# Design review: a nanobody against a Minwuia F420-dependent oxidoreductase

The target is a TIGR03668 family PPOX class F420-dependent oxidoreductase from Minwuia.

Target sequence: MISKEEREFVLRRPLGHLGTADAGAAPHVMPVCFALEAAEIFIPIDEKPKGGDIRRLKRLRNIADNPRVCLMVDRYDPDWSGLGWVMLRGAAAIWERAADRAGAIELLRARYVQYQSMDLETRPLIVIRVDNVSSWGDLSR

Starting nanobody (VHH), numbered sequentially along the chain: EVQLVESGGGLVQAGESLRLSCAASGSISDFVAVGWYRQPPGKQREGVAAIVQDVITNYAESVKGRFAISKANAKNTVYLQMNSLRPEDTAVYYCKVIRGGRVYWGQGTQVTVSS

All structures and binding effects described here are predicted, and none has been measured.

## Round 1

Mutating the binder's isoleucine 98 to asparagine brings a predicted loss in complex formation. In CDR3, Ile98 lies against the target's helical residues Glu106 and Leu107, whereas the variant cannot be placed reliably. A small polar amide probably replaces that nonpolar contact poorly. The starting design remains the reference.

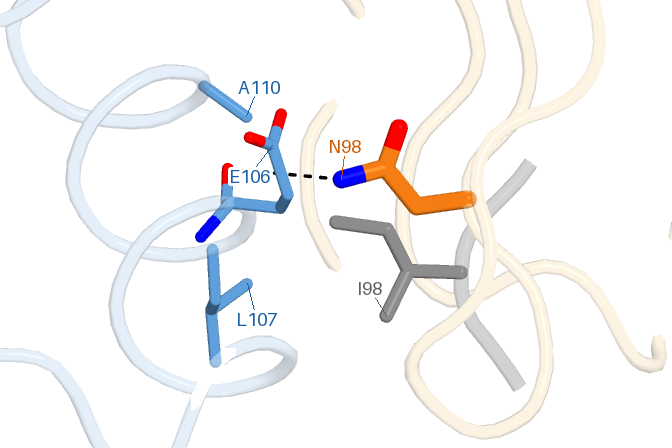
Isoleucine 98 (gray) to asparagine (orange), with target Glu106, Leu107 and Ala110 (blue). The close-ups each come from a single predicted structure, whose polar contacts are dashed; some don't hold up in repeat predictions, and the text doesn't count them.

## Round 2

With isoleucine 98 mutated to tyrosine, predicted engagement remains about steady. Tyr98 keeps the contacts with target Glu106 and Leu107, adds Gly103, and hydrogen-bonds to Glu37 and the Gly103 backbone. Binder Lys96, however, stops packing against target Glu106, which may offset these additions. The reference keeps Ile98.

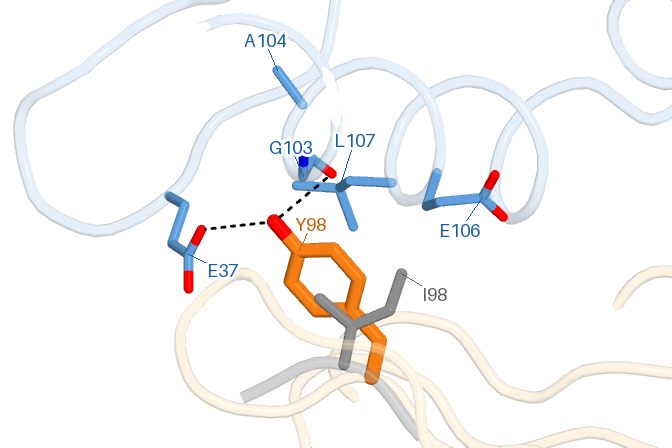
Isoleucine 98 to tyrosine, with target Glu37, Gly103, Glu106 and Leu107.

## Round 3

The valine 52 to isoleucine form of the binder is expected to grip the target less tightly. Val52, in CDR2, rests on target Ala110 and Arg111. The variant has no dependable pose, perhaps because the site lacks room for another carbon. Val52 stays.

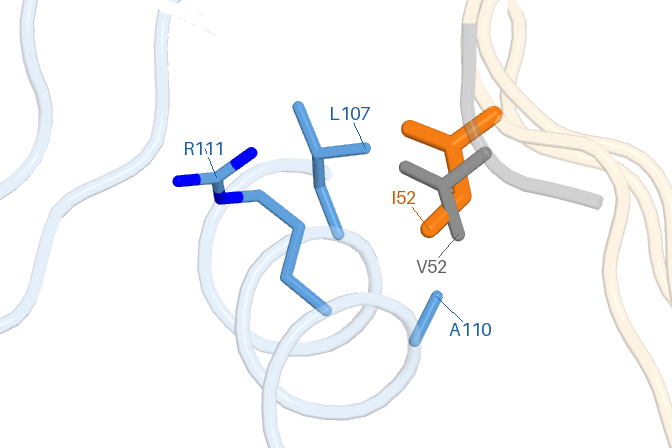
Valine 52 to isoleucine, with target Leu107, Ala110 and Arg111.

## Round 4

The alanine 33 to arginine variant is predicted to associate less readily than the reference. Ala33, in CDR1, only grazes target Leu107 and Ala110, and with arginine the binder's placement becomes uncertain. A long, charged side chain probably suits this nonpolar patch badly, and the mutation is dropped.

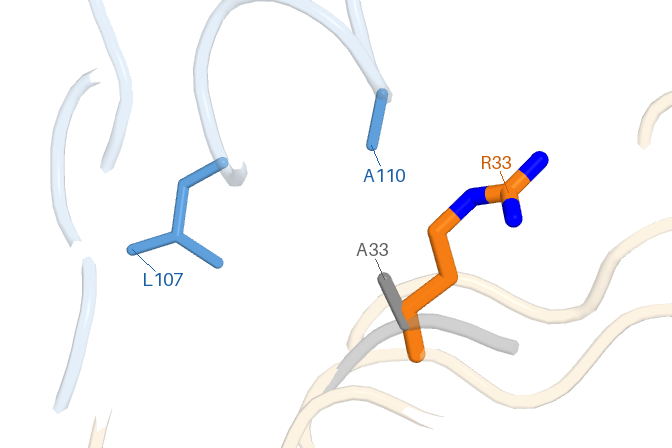
Alanine 33 to arginine, with target Leu107 and Ala110.

## Round 5

Changing asparagine 58 to tyrosine weakens computed binding. Asn58, in CDR2, hydrogen-bonds to the backbone of target Ala110 and Arg111 and leans on Val113. No reliable complex emerges with tyrosine, whose ring presumably cannot reproduce the compact amide's bonding geometry. Asn58 is retained.

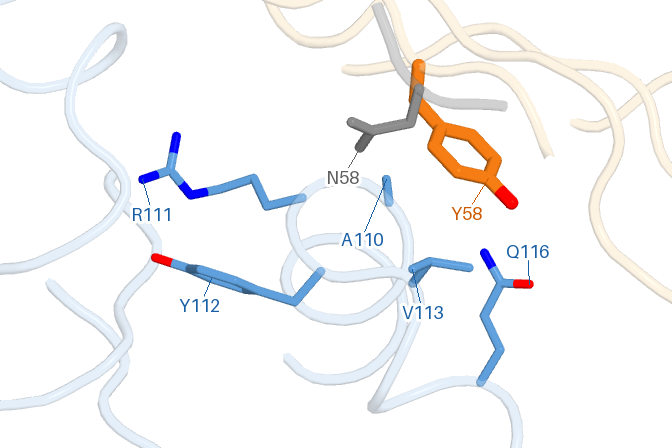
Asparagine 58 to tyrosine, with target Ala110, Arg111, Tyr112, Val113 and Gln116.

## Round 6

According to the prediction, glutamine 53 to asparagine together with isoleucine 56 to leucine makes the binder far better at holding the target. Both CDR2 positions keep their partners: Asn53 touches target Leu11 and hydrogen-bonds to the Leu36 backbone, while Leu56 lies against target Arg111. Elsewhere, the backbone of binder Gly100 gains a hydrogen bond to target Glu37. This round cannot assign credit to either mutation, and the double mutant becomes the reference.

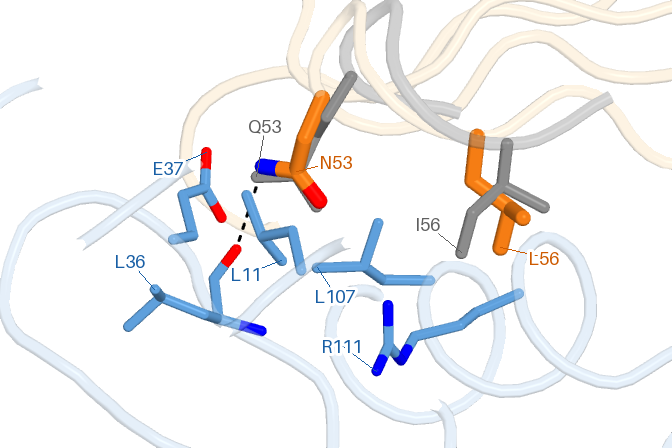
Glutamine 53 to asparagine and isoleucine 56 to leucine, with target Leu11, Leu36, Glu37 and Arg111.

## Round 7

Mutating glycine 101 to glutamate brings a large predicted loss in complex formation. Gly101, in CDR3, skims target Glu37 and Gly103, whereas the glutamate contacts target Arg101 and forms a salt bridge with it. That new contact does not explain the loss; the loop may need glycine's backbone freedom. Gly101 stays.

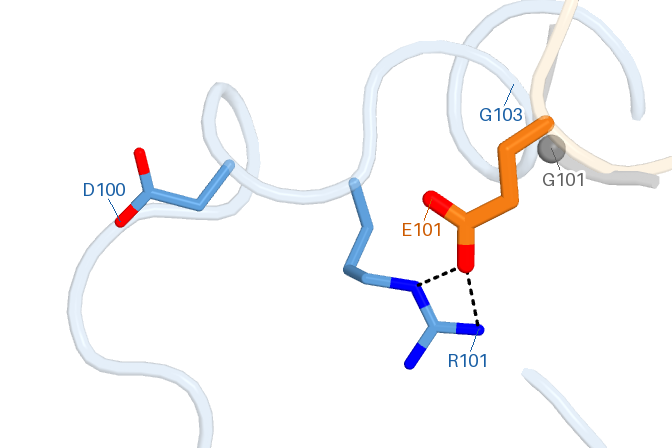
Glycine 101 to glutamate, with target Asp100, Arg101 and Gly103.

## Round 8

With leucine 56 mutated to proline, predicted engagement fades sharply. Leu56 rests against target Arg111, but the variant finds no convincing position on the target. Proline restricts the backbone and removes its amide hydrogen, which may distort CDR2. The reference is unchanged.

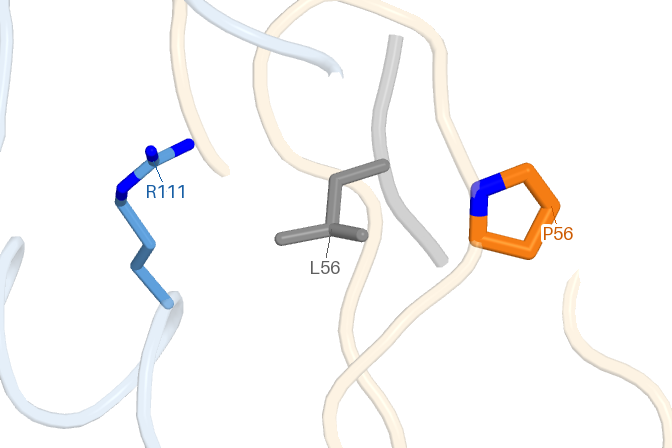
Leucine 56 to proline, laid onto the reference pose, with target Arg111.

## Round 9

The valine 55 to isoleucine form is expected to grip the target more tightly. In the reference, Val55 of CDR2 meets the target's helical residues Glu8, Leu11 and Arg12, while Ile55 meets only Glu8 and Leu11. The larger nonpolar side chain may fit these more snugly, though the contacts alone do not show why. Ile55 joins the reference.

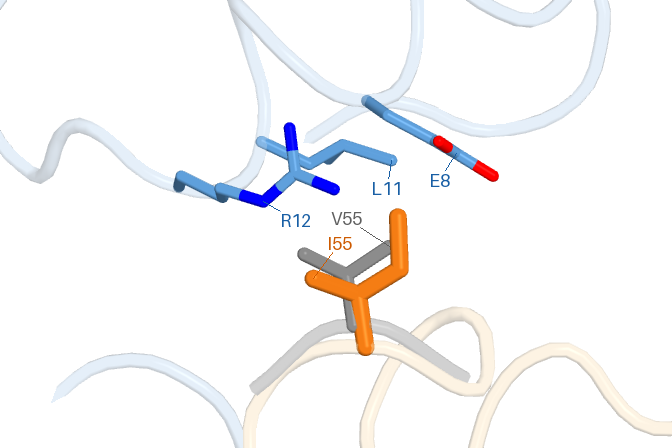
Valine 55 to isoleucine, with target Glu8, Leu11 and Arg12.

## Round 10

The asparagine 53 to leucine variant is predicted to associate far less readily than the reference. Asn53 contacts target Leu11 and bonds to the Leu36 backbone, whereas the variant's pose is unresolved. Leucine is similar in size, but its side chain cannot make that hydrogen bond, a plausible cause of the loss. Asn53 stays.

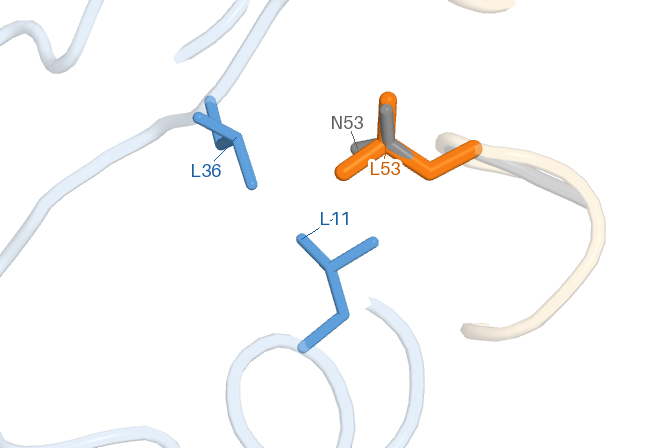
Asparagine 53 to leucine, laid onto the reference pose, with target Leu11 and Leu36.

## Round 11

Changing lysine 96 to arginine strengthens computed binding. Both side chains form a salt bridge from CDR3 to target Glu106, but Arg96 also packs against it, and the binder's framework residue Tyr37 gains a hydrogen bond to the same glutamate. The broad guanidinium group may help organize this polar cluster. Arg96 is carried forward.

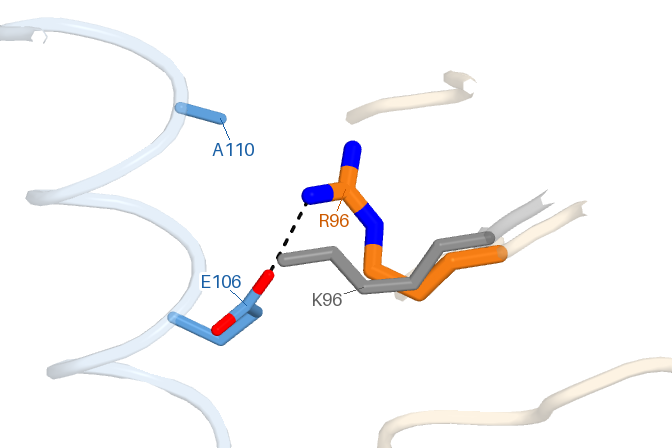
Lysine 96 to arginine, with target Glu106 and Ala110.

## Round 12

According to the prediction, arginine 99 to lysine makes the binder neither appreciably better nor worse at holding the target. Either CDR3 side chain only brushes target Glu37, so a swap that preserves the positive charge probably has little to disturb. The reference keeps Arg99.

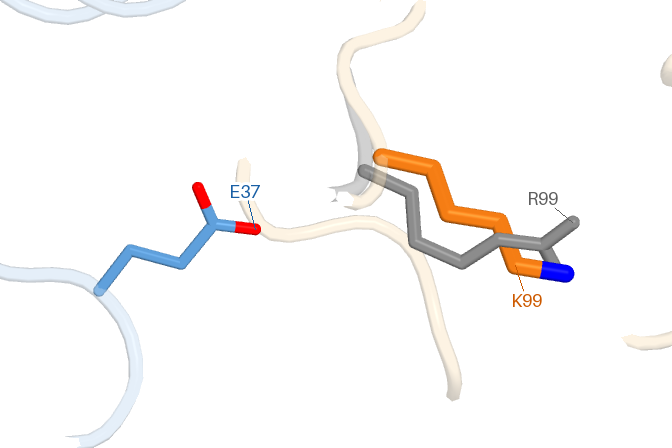
Arginine 99 to lysine, with target Glu37.

## Round 13

Mutating isoleucine 55 to asparagine causes a large predicted loss in complex formation. Packing against target Glu8 and Leu11 disappears, leaving only a glancing contact with Arg12. This suggests that the position needs a nonpolar side chain to cover the helix surface. Ile55 stays.

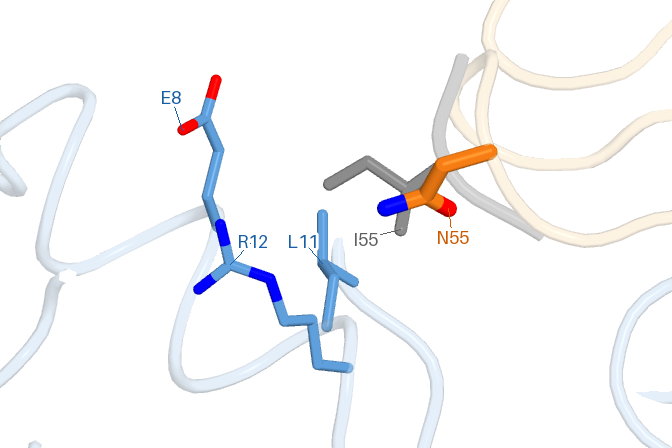
Isoleucine 55 to asparagine, with target Glu8, Leu11 and Arg12.

## Round 14

With leucine 56 mutated back to isoleucine, predicted engagement intensifies. Both isomers lie against target Arg111, so the contacts leave the gain unexplained, though branching nearer the backbone may steady CDR2. The result suggests that Leu56 is not the source of the gain in round 6. Ile56 returns to the reference.

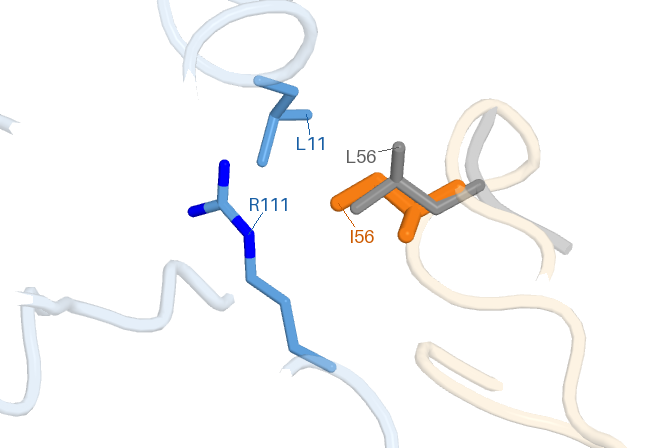
Leucine 56 to isoleucine, with target Leu11 and Arg111.

## Round 15

The asparagine 53 to glutamine form is expected to grip the target far less tightly. Gln53 keeps the contact with target Leu11 and the bond to the Leu36 backbone, but other contacts shift. Binder Ile55 reaches target Arg12, and binder Gly101 gains a backbone hydrogen bond with target Gly103. Meanwhile, binder Ala50 and Arg96 lose their packing against target Ala110 and Glu106, respectively.

The longer side chain may push the binder into a poorer fit. Asn53 is retained, and this isolated reversal points to it as the useful mutation in round 6.

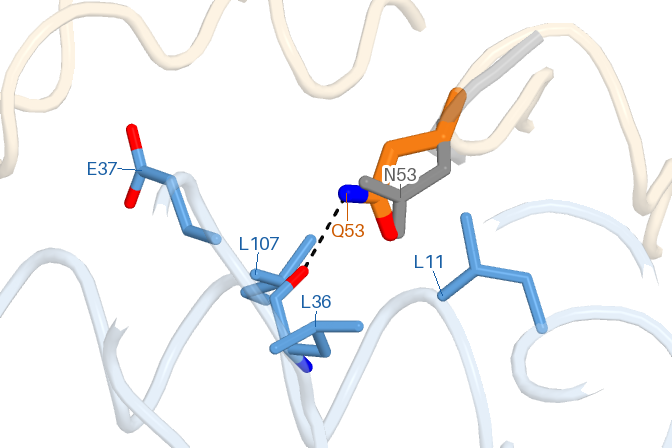
Asparagine 53 to glutamine, with target Leu11, Leu36, Glu37 and Leu107.

## Round 16

The isoleucine 98 to valine variant is predicted to associate less readily than the reference. Val98 still meets target Glu106 but trades Leu107 for Gly103, whose backbone also gains a hydrogen bond with that of binder Gly101. Isoleucine and the tolerated tyrosine both reach target Leu107, so that contact appears to matter. Ile98 stays.

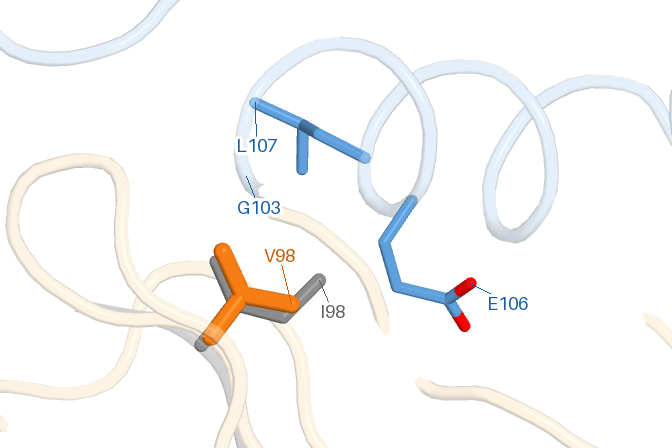
Isoleucine 98 to valine, with target Gly103, Glu106 and Leu107.

## Round 17

Changing valine 32 to isoleucine greatly weakens computed binding. Both CDR1 side chains sit against target Glu37 and Leu107, so the contacts offer no explanation. Crowding by the extra carbon is one possibility. Val32 is kept.

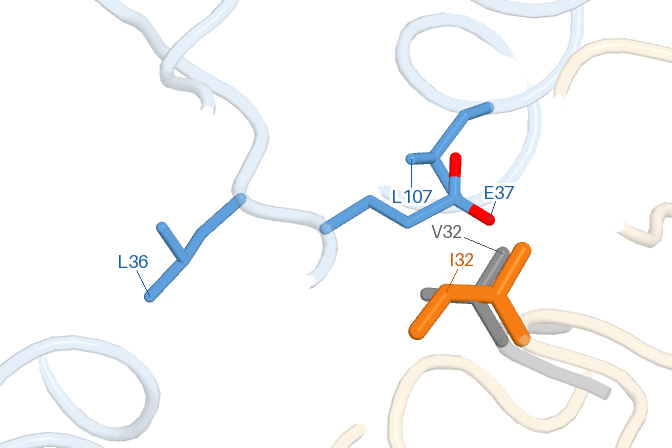
Valine 32 to isoleucine, with target Leu36, Glu37 and Leu107.

## The final design

The best design is the reference set in round 14, which is predicted to bind far better than the start. It carries glutamine 53 to asparagine, valine 55 to isoleucine and lysine 96 to arginine, and its modelled interface is confident.

Final sequence: EVQLVESGGGLVQAGESLRLSCAASGSISDFVAVGWYRQPPGKQREGVAAIVNDIITNYAESVKGRFAISKANAKNTVYLQMNSLRPEDTAVYYCRVIRGGRVYWGQGTQVTVSS

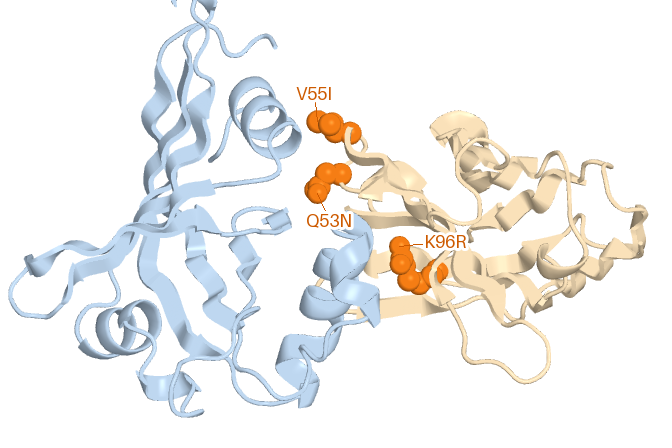
The final complex, with the target in pale blue, the binder in pale orange and side chains that differ from the start as orange spheres.

## What this target wants from a binder

The predictions favor closely sized nonpolar side chains against the target's helices. On the binder, these are Val32 against target Glu37 and Leu107, Val52 against Ala110 and Arg111, Ile55 against Glu8 and Leu11, and Ile56 against Arg111. Binder position 98 appears to need enough nonpolar bulk to reach target Leu107, which isoleucine or tyrosine supplies.

They also favor specific polar anchors. The short amides of binder Asn53 and Asn58 bond to the target backbone, the first at Leu36 and the second at Ala110 and Arg111. Binder Arg96 pairs with target Glu106, which is further surrounded by binder Tyr37, Ile98 and Val103. The backbone of binder Gly100 bonds to target Glu37.

The predictions argue against extra bulk at binder positions 32, 33, 52 and 58, glutamine or leucine at 53, asparagine at 55 or 98, and valine at 98. They also disfavor leucine and especially proline at 56, and glutamate in place of Gly101. Overall, they reward fit more consistently than added hydrogen bonds or salt bridges.